The target is a plasmid stabilization protein from an unclassified Novosphingobium, and the sequence used may be one domain of it. The site is a mostly helical surface, with a little strand and loop, that mixes nonpolar and charged side chains. The binder is a 121-residue nanobody, numbered sequentially rather than by an antibody scheme.

Target sequence: MHEVRISRQAQADLEEIQLRSLTEFGAPTTRAFMAGFDDIFARLKMYPLVGRVRPEYGRNVRSCLRAPYLVLYRFEADIVSIQRILHSSRRTEPLGKGEP

Starting nanobody: QVQLVESGGGSVQAGGSLRLSCAASGVTSIGGVMGWFRQAPGKQREFVAAISSREGVTYYADSVKGRFTITRDNAKNTMYLQMDSLKPEDTAVYYCNAFFLTSGLRLEYYWGQGTQVTVSS

Here is the predicted structure of the unmutated complex.
């Protein structure tokens, strides 16, 4: 299994998604929705190359979809680094260097 | 093991104030959303307020906006709900909730046991 890390920016993205969902849909729906991100992180530990290649976001960037969000990550030096978790309607922009 | 303990509940007359606290113990990761929910007798548990870990981003239910203020002291792993201008319809058991991301990137979800708030006319 591969190490998976999350950037500070991606952690903030995930928290904002949860906050917005709690306000709009309540706790049971939010818990179920957030479980989809757990599934993605577990999959990336086993299969780091499963994500779609995303050169528009930068070098070695891949994505996994948890609709309507994209989990953007890099796979370098046997480490998966979750960079951002962005709503799919957001304009494409290159990623900066991730933080551990 | 992570535990959430609420305190500060009680009885107050309409227009009064209360301050709730939720202390988190056993936490090995500080990152995560914390929040307050409430449940009145015969009703479903409803969202009140939530706060992010580092940026202090807050969200409120429409019914409490302008009257309730959520804050967080990450050094103490404690969240607070300042409840002002209380109304009888605020009467409920208030539950602390936390969503923590572990070092293994697992999203863990916790509830406190609740604290009663009673607002009388």
């Amino acid at each position: 299994m591969h190490e998976v890390r999350i950037s500070r920016q991606a952690q903030a993205d995930l928290e904002e998604i949860q906050l917005r969902s709690l306000t709009e849909f309540g706790a049971p729906t939010t818990r179920a929705f957030m479980a989809g991100f757990d599934d993605i992180f577990a999959r990336l530990k086993m299969y780091p190359l499963v994500g779609r290649v995303r050169p528009e976001y930068g070098r070695n960037v891949r994505s996994c979809l948890r609709a309507p969000y994209l989990v953007l990550y890099r796979f370098e030096a046997d480490i998966v680094s979750i960079q951002r978790i962005l709503h799919s309607s957001r304009r494409t922009e290159p990623l900066g260097k991730g933080e551990p | 093991q992570v535990q959430l303990v609420e305190s500060g509940g009680g009885s107050v007359q309409a227009g009064g104030s209360l301050r709730l606290s939720c202390a988190a113990s056993g936490v090995t990761s500080i990152g995560g959303v914390m929040g307050w929910f409430r449940q009145a007798p015969g009703k479903q548990r409803e969202f009140v307020a939530a706060i992010s870990s580092r940026e202090g981003v807050t969200y409120y239910a429409d019914s409490v906006k302008g009257r309730f203020t959520i804050t967080r002291d990450n050094a103490k792993n404690t969240m607070y709900l300042q409840m002002d201008s209380l109304k009888p319809e605020d009467t409920a058991v208030y539950y602390c909730n936390a969503f923590f991301l572990t070092s293994g990137l697992r999203l863990e979800y916790y509830w406190g046991q609740g604290t009663q708030v009673t607002v009388s006319s």

All structures are computed, and every change in binding is a prediction drawn from the modelled interface, not a measurement. Each candidate is made from, and compared with, the best design so far, called the parent. Swaps are always in the nanobody.

The CDR2 swap I51→Y scores below the parent. Isoleucine and tyrosine both only graze the target's L19. Nearby, the nanobody's S52 and R54 gain contacts while its V57 leaves L19, so the larger ring may disturb the loop without adding packing of its own.

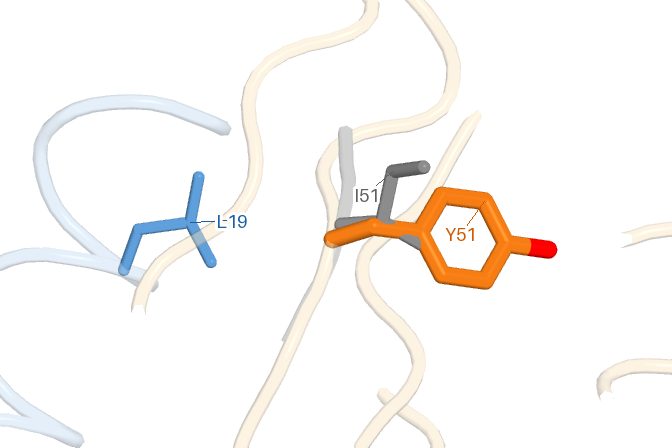
I51→Y beside the target's L19, with the old side chain gray, the new one orange and target residues blue. Only one of the repeated predictions is pictured each time, with dashes for its possible hydrogen bonds; some don't hold up in repeat predictions, and the text doesn't count them.

Combining G31→L, V33→L, I51→L and L105→M gives a candidate that underperforms badly in silico. In the parent, V33 rests against the target's E15, Q18 and L19, and L105 against its V4, R5 and I6, while G31 and I51 contribute little contact. The candidate has no reliable docked structure, and no single swap can be blamed.

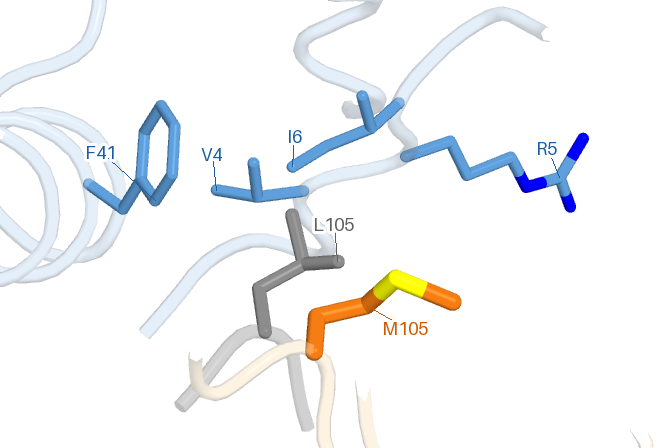
L105→M with the target's V4, R5, I6 and F41.

With G32→Y, G104→W, L105→F and Y109→D, the design scores far below the parent. The swaps alter G104, whose backbone hydrogen-bonds to the target's K45, and Y109, which lies against its R31, along with L105 and the lightly engaged G32. Aromatic rings in place of glycines could crowd the loops, but the modelled placement is too uncertain to tell.

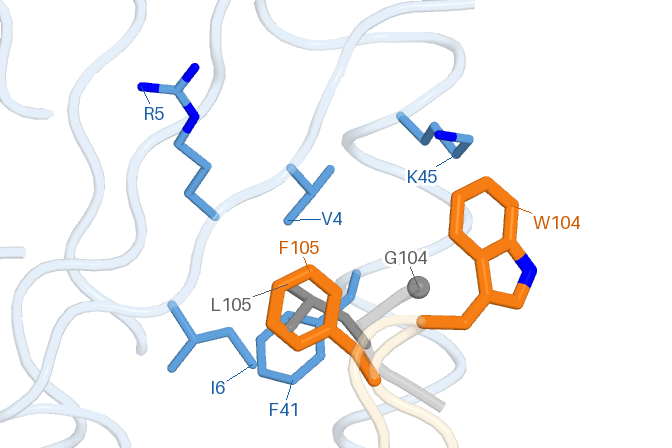
L105→F and G104→W with the target's V4, R5, I6, F41 and K45.

Y109→S alone, in CDR3, also scores far below the parent. Tyrosine packs against the target's R31, whereas serine hardly reaches it. An aromatic ring offers a broad face to an arginine side chain, and losing that face probably accounts for the drop.

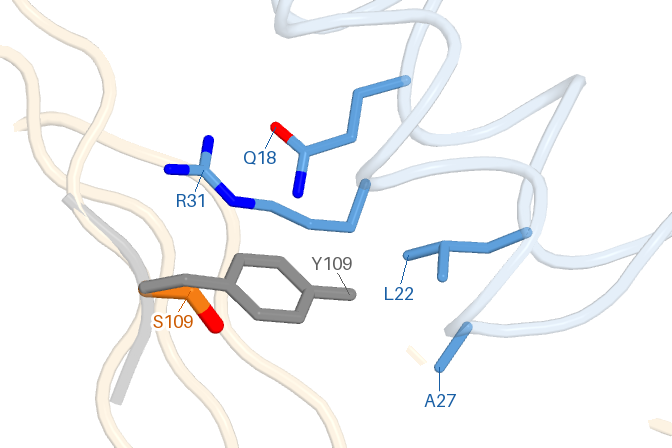
Y109→S with the target's Q18, L22, A27 and R31.

Y109→N underperforms the parent in silico. Asparagine likewise only brushes the target's R31, and the nanobody's L107 stops packing on the target's D38. A small polar group again seems a poor substitute for the ring.

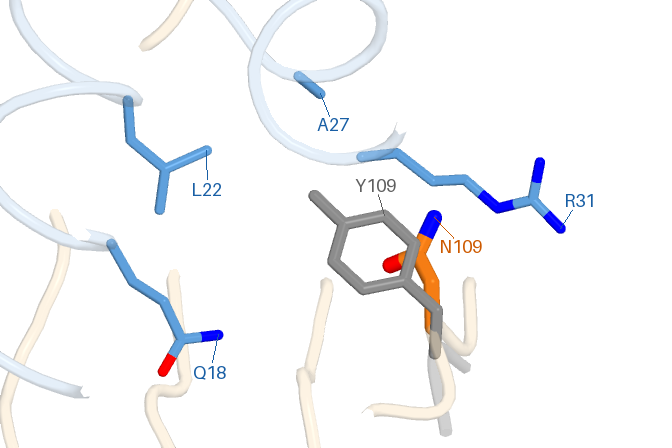
Y109→N with the target's Q18, L22, A27 and R31.

The set Y59→K, L101→Y, L105→M and L107→D scores well below the parent, a large loss. Lysine keeps the target's L19 and T23 but loses R20, residue 101 moves from the target's I6 to M34, and methionine finds no lasting partner. Aspartate gives up leucine's packing on the target's L14, M34 and D38 and sets a negative charge near D38. The nanobody's G104 also loses its bond to K45. Charge repulsion is one plausible cause among several.

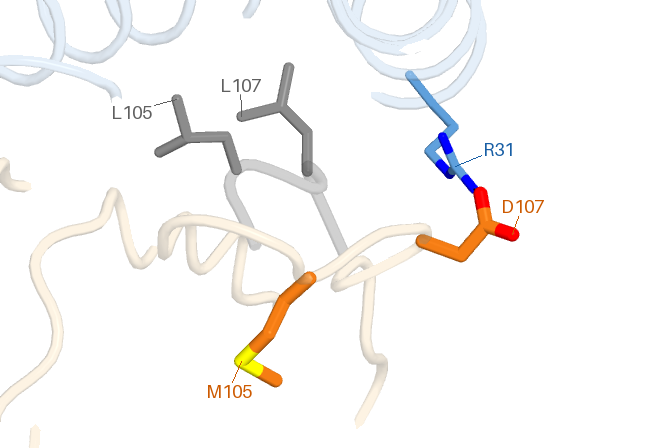
L105→M and L107→D near the target's R31, with the old binder laid onto the new pose.

R54→I, in CDR2, outperforms the parent in silico. Arginine sits close to the target's R8, positive beside positive. Isoleucine instead packs against the target's R8, Q11, A12 and E15, and its backbone hydrogen-bonds to E15. The gain likely comes from removing the repulsion and covering the nonpolar parts of these side chains. This candidate becomes the parent.

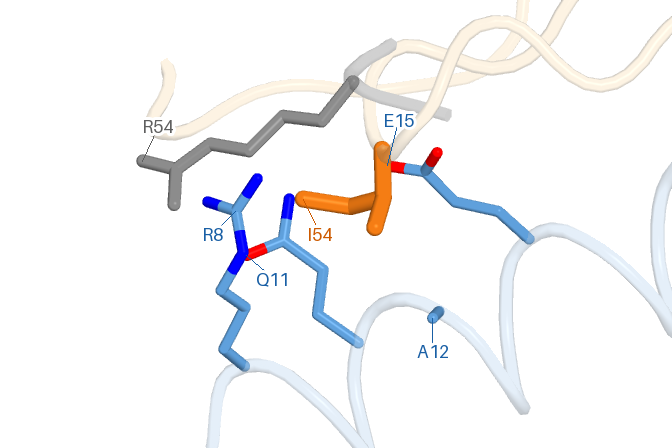
R54→I with the target's R8, Q11, A12 and E15.

G32→M, in CDR1, scores below the new parent. Glycine here makes a backbone hydrogen bond to the target's E15, which methionine trades for packing on L14 and E15. The nanobody's Y59 and F99 also lose the target's R20 and R31, respectively. The added bulk appears to cost more than it supplies.

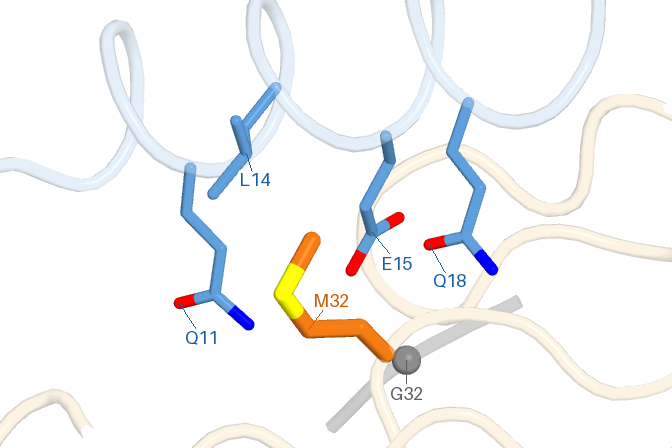
G32→M with the target's Q11, L14, E15 and Q18.

S52→V underperforms the parent by a wide margin in silico. Serine lies against the target's E15, and valine reaches L19 as well. However, the nanobody's V33 and V57 both lose L19, and its framework F47 loses the target's L22. A branched side chain here may wedge its neighbours off the helix.

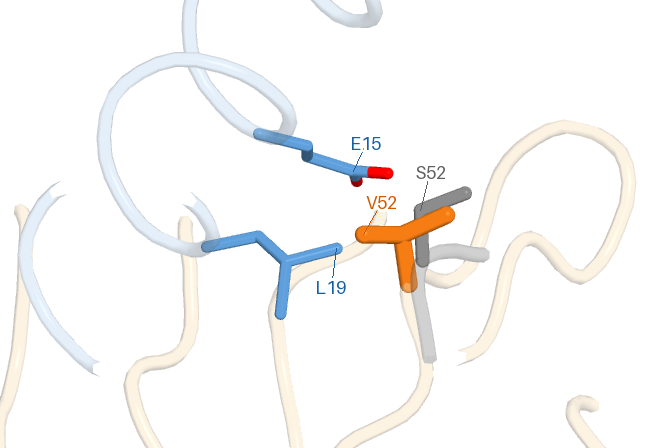
S52→V with the target's E15 and L19.

I30→L scores about level with the parent, which is retained. Leucine keeps the backbone hydrogen bond to the target's Q11 but not isoleucine's packing there, and the nanobody's G32 loses its bond to E15. Neither contact seems essential by itself.

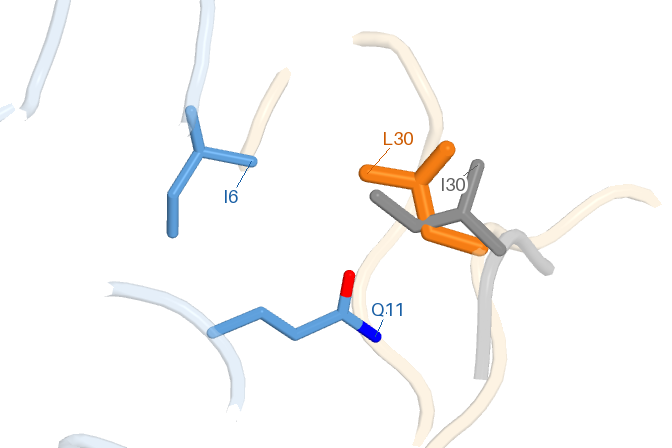
I30→L with the target's I6 and Q11.

The CDR3 swap L101→E scores far below the parent. Leucine packs on the target's I6, while glutamate leaves the complex without a dependable predicted arrangement. No new contacts can be read, but a charge probably fits poorly against this nonpolar spot.

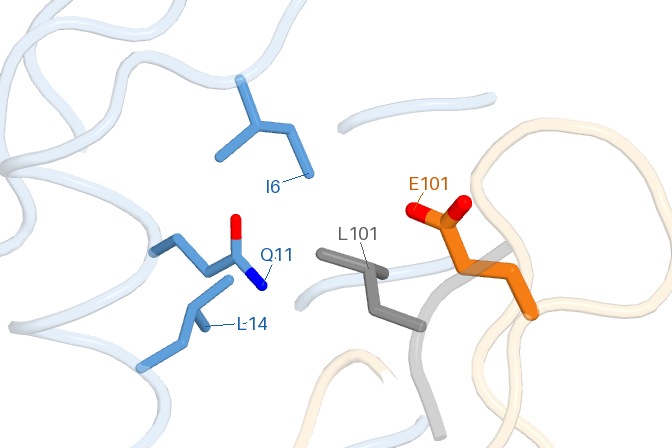
L101→E with the target's I6, Q11 and L14.

V57→L performs much like the parent in silico and is not kept. The side chain shifts from the target's L19 to E16, and the nanobody's L107 regains packing on D38. Position 57 apparently tolerates a change of partner.

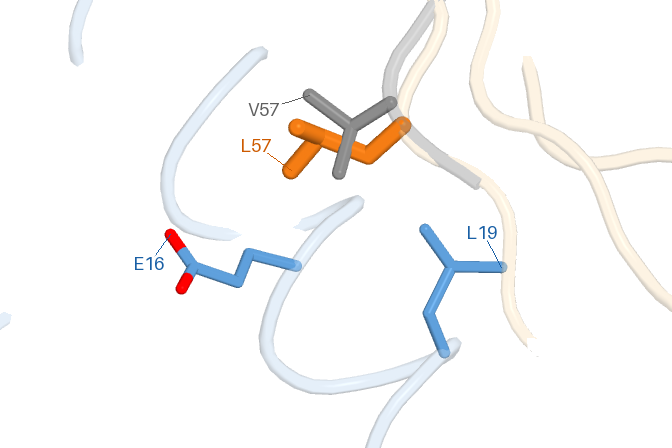
V57→L with the target's E16 and L19.

Together, G31→S, G32→E, F99→L and L107→T score far below the parent. S31 adds a hydrogen bond to the target's E15, and E32 keeps the backbone bond to it, though that puts two acidic residues close together. Residue 99 exchanges the target's Q18 and R31 for L22. T107 adds a hydrogen bond to D38 but loses L14 and M34, and CDR3 slips from the target's I6 at L101 and from R5 at L105. This candidate cannot separate the effects.

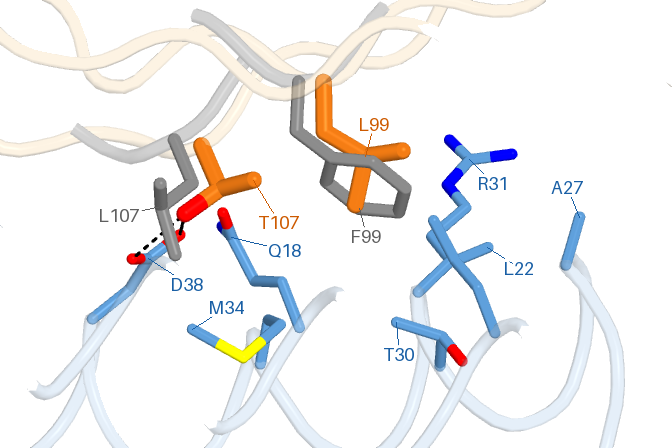
F99→L and L107→T with the target's Q18, L22, R31, M34 and D38.

A50→P, G104→V, L105→Y and Y109→E jointly underperform in silico, and by a lot. Proline packs more closely on the target's L19 and L22, and glutamate forms a salt bridge with R31. Against that, V104 loses the backbone bond to the target's K45, Y105 loses F41, and the nanobody's F37 and I54 part from L22 and R8, respectively. The new salt bridge does not rescue the combination.

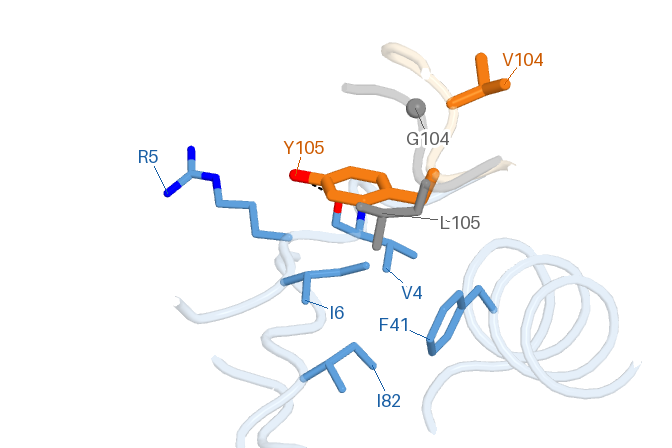
L105→Y and G104→V with the target's V4, R5, I6, F41 and I82.

R106→D scores essentially the same as the parent and is dropped. Arginine makes only glancing contact with the target's D38, and aspartate places a like charge near it. The lack of a penalty suggests that this side chain is peripheral, perhaps screened by water.

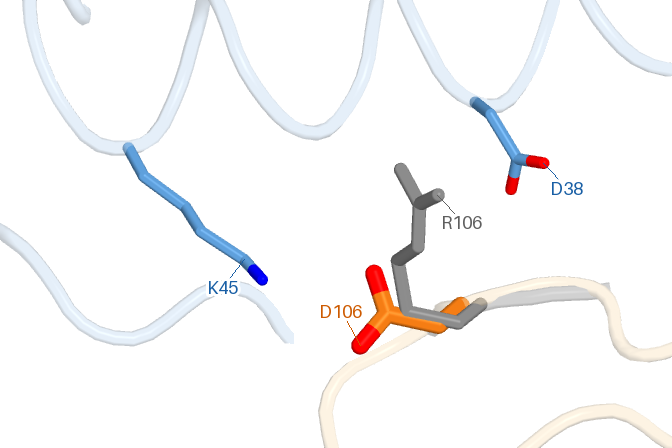
R106→D with the target's D38 and K45.

G31→S on its own underperforms the parent in silico. Glycine only skims the target's Q11 and E15. Serine gains a hydrogen bond to Q11, but the neighbouring G32 loses its backbone bond to E15. That bond also disappears with I30→L at no clear cost, so the contacts do not fully explain the result.

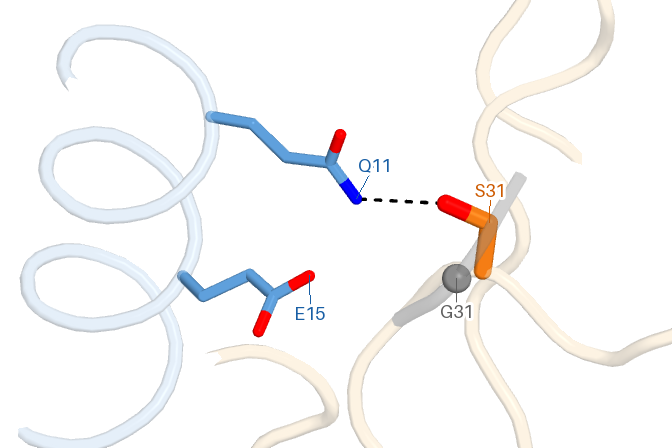
G31→S with the target's Q11 and E15.

Y109→S, now made in the parent carrying I54, scores below it. Serine does contact the target's R31 this time, while the nanobody's G32 loses its bond to E15. The drop is smaller than before, but the preference for tyrosine holds in both backgrounds.

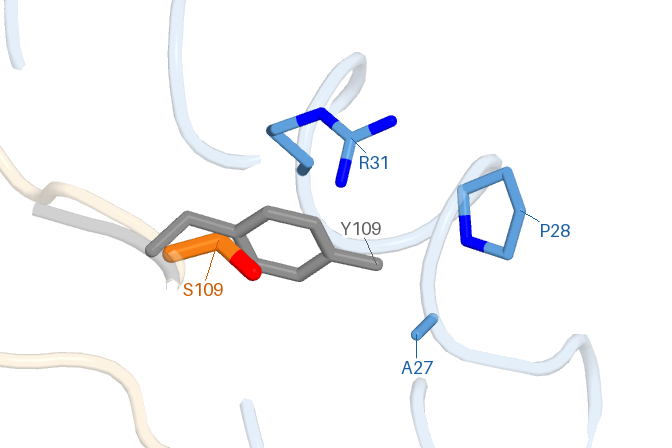
Y109→S with the target's A27, P28 and R31.

L107→T by itself scores above the parent. Threonine gives up the target's L14 but keeps the packing on M34 and the backbone bond to D38, and adds a further hydrogen bond to D38. Its methyl and hydroxyl groups seem well matched to a spot where nonpolar surface meets a carboxylate. The nanobody's F99 gains the target's L22, while L101 leaves I6 and L105 leaves R5. The L101 contact is thus dispensable here, pointing to charge as the likelier problem with L101→E. The swap is carried forward.

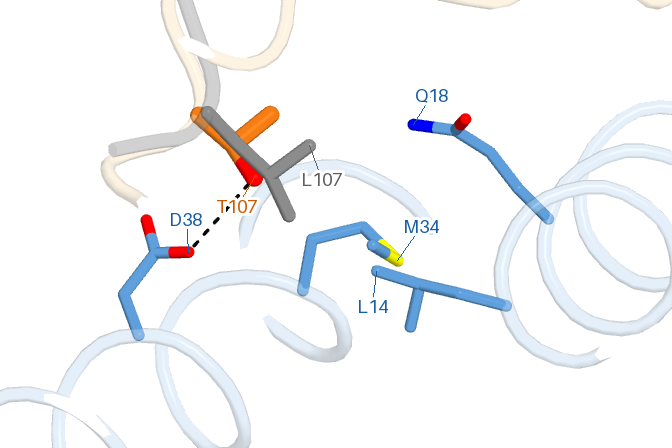
L107→T with the target's L14, Q18, M34 and D38.

The combination G31→S, S52→G, E55→R and V57→S outperforms this parent in silico. Where E55 has no stable contact, arginine packs on the target's A12 and E16 and forms a salt bridge with D13, although it also approaches the positive R84. S57 trades packing on the target's L19 for a hydrogen bond to E16. S31 and G52 touch the target only lightly, and the nanobody's I30 loses its backbone bond to Q11. Better pairing with the acidic D13 and E16 is a reasonable explanation, but no swap can be credited individually, and G31→S alone scores below its own parent. All four are kept.

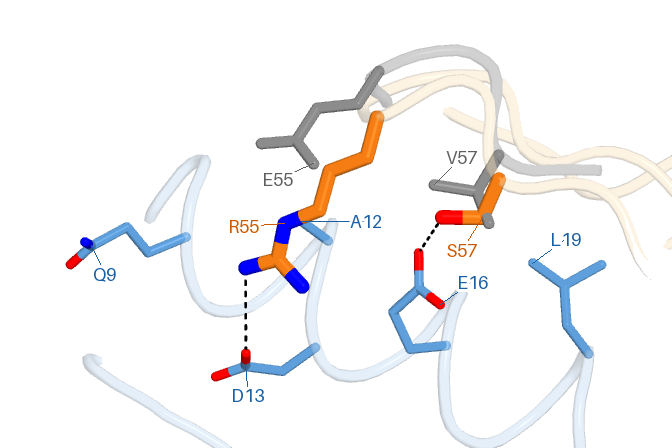
E55→R and V57→S with the target's Q9, A12, D13, E16 and L19.

This candidate is the best overall. It carries G31→S, S52→G, R54→I, E55→R, V57→S and L107→T, scores far above the starting nanobody, and has a confidently predicted interface.

Final nanobody: QVQLVESGGGSVQAGGSLRLSCAASGVTSISGVMGWFRQAPGKQREFVAAIGSIRGSTYYADSVKGRFTITRDNAKNTMYLQMDSLKPEDTAVYYCNAFFLTSGLRTEYYWGQGTQVTVSS

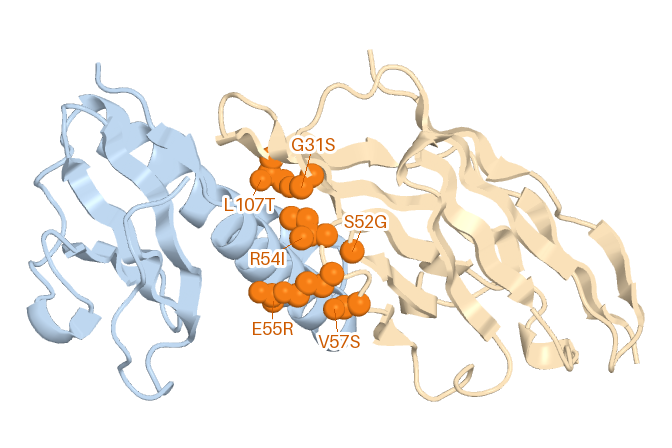
The whole final complex, with the target pale blue, the binder pale orange and side chains that differ from the start as orange spheres.

The predictions favor a binder that covers the target's L19, L22, T23 and A27 with nonpolar and aromatic side chains, supplied here by V33, F37, F47, Y59 and W111. The target's E15 anchors hydrogen bonds from the nanobody's G32, S53 and I54. In CDR3, F99 and Y109 lie against the target's R31, L105 covers its V4, I6 and F41, and the G104 backbone meets its K45. Several of these positions are changed only in groups, or not at all, so their importance is inferred from the structure.

Single swaps give the firmest guidance: isoleucine over arginine at binder position 54, beside the target's R8; threonine over leucine at 107, between its M34 and D38; and tyrosine over small polar residues at 109. Arginine at 55 and serine at 57 suit the target's D13 and E16, though they are supported only as part of a group. The predictions disfavor added bulk at binder positions 32, 51 and 52 and a negative charge at 101, and they give little reason to add a contact that displaces its neighbours.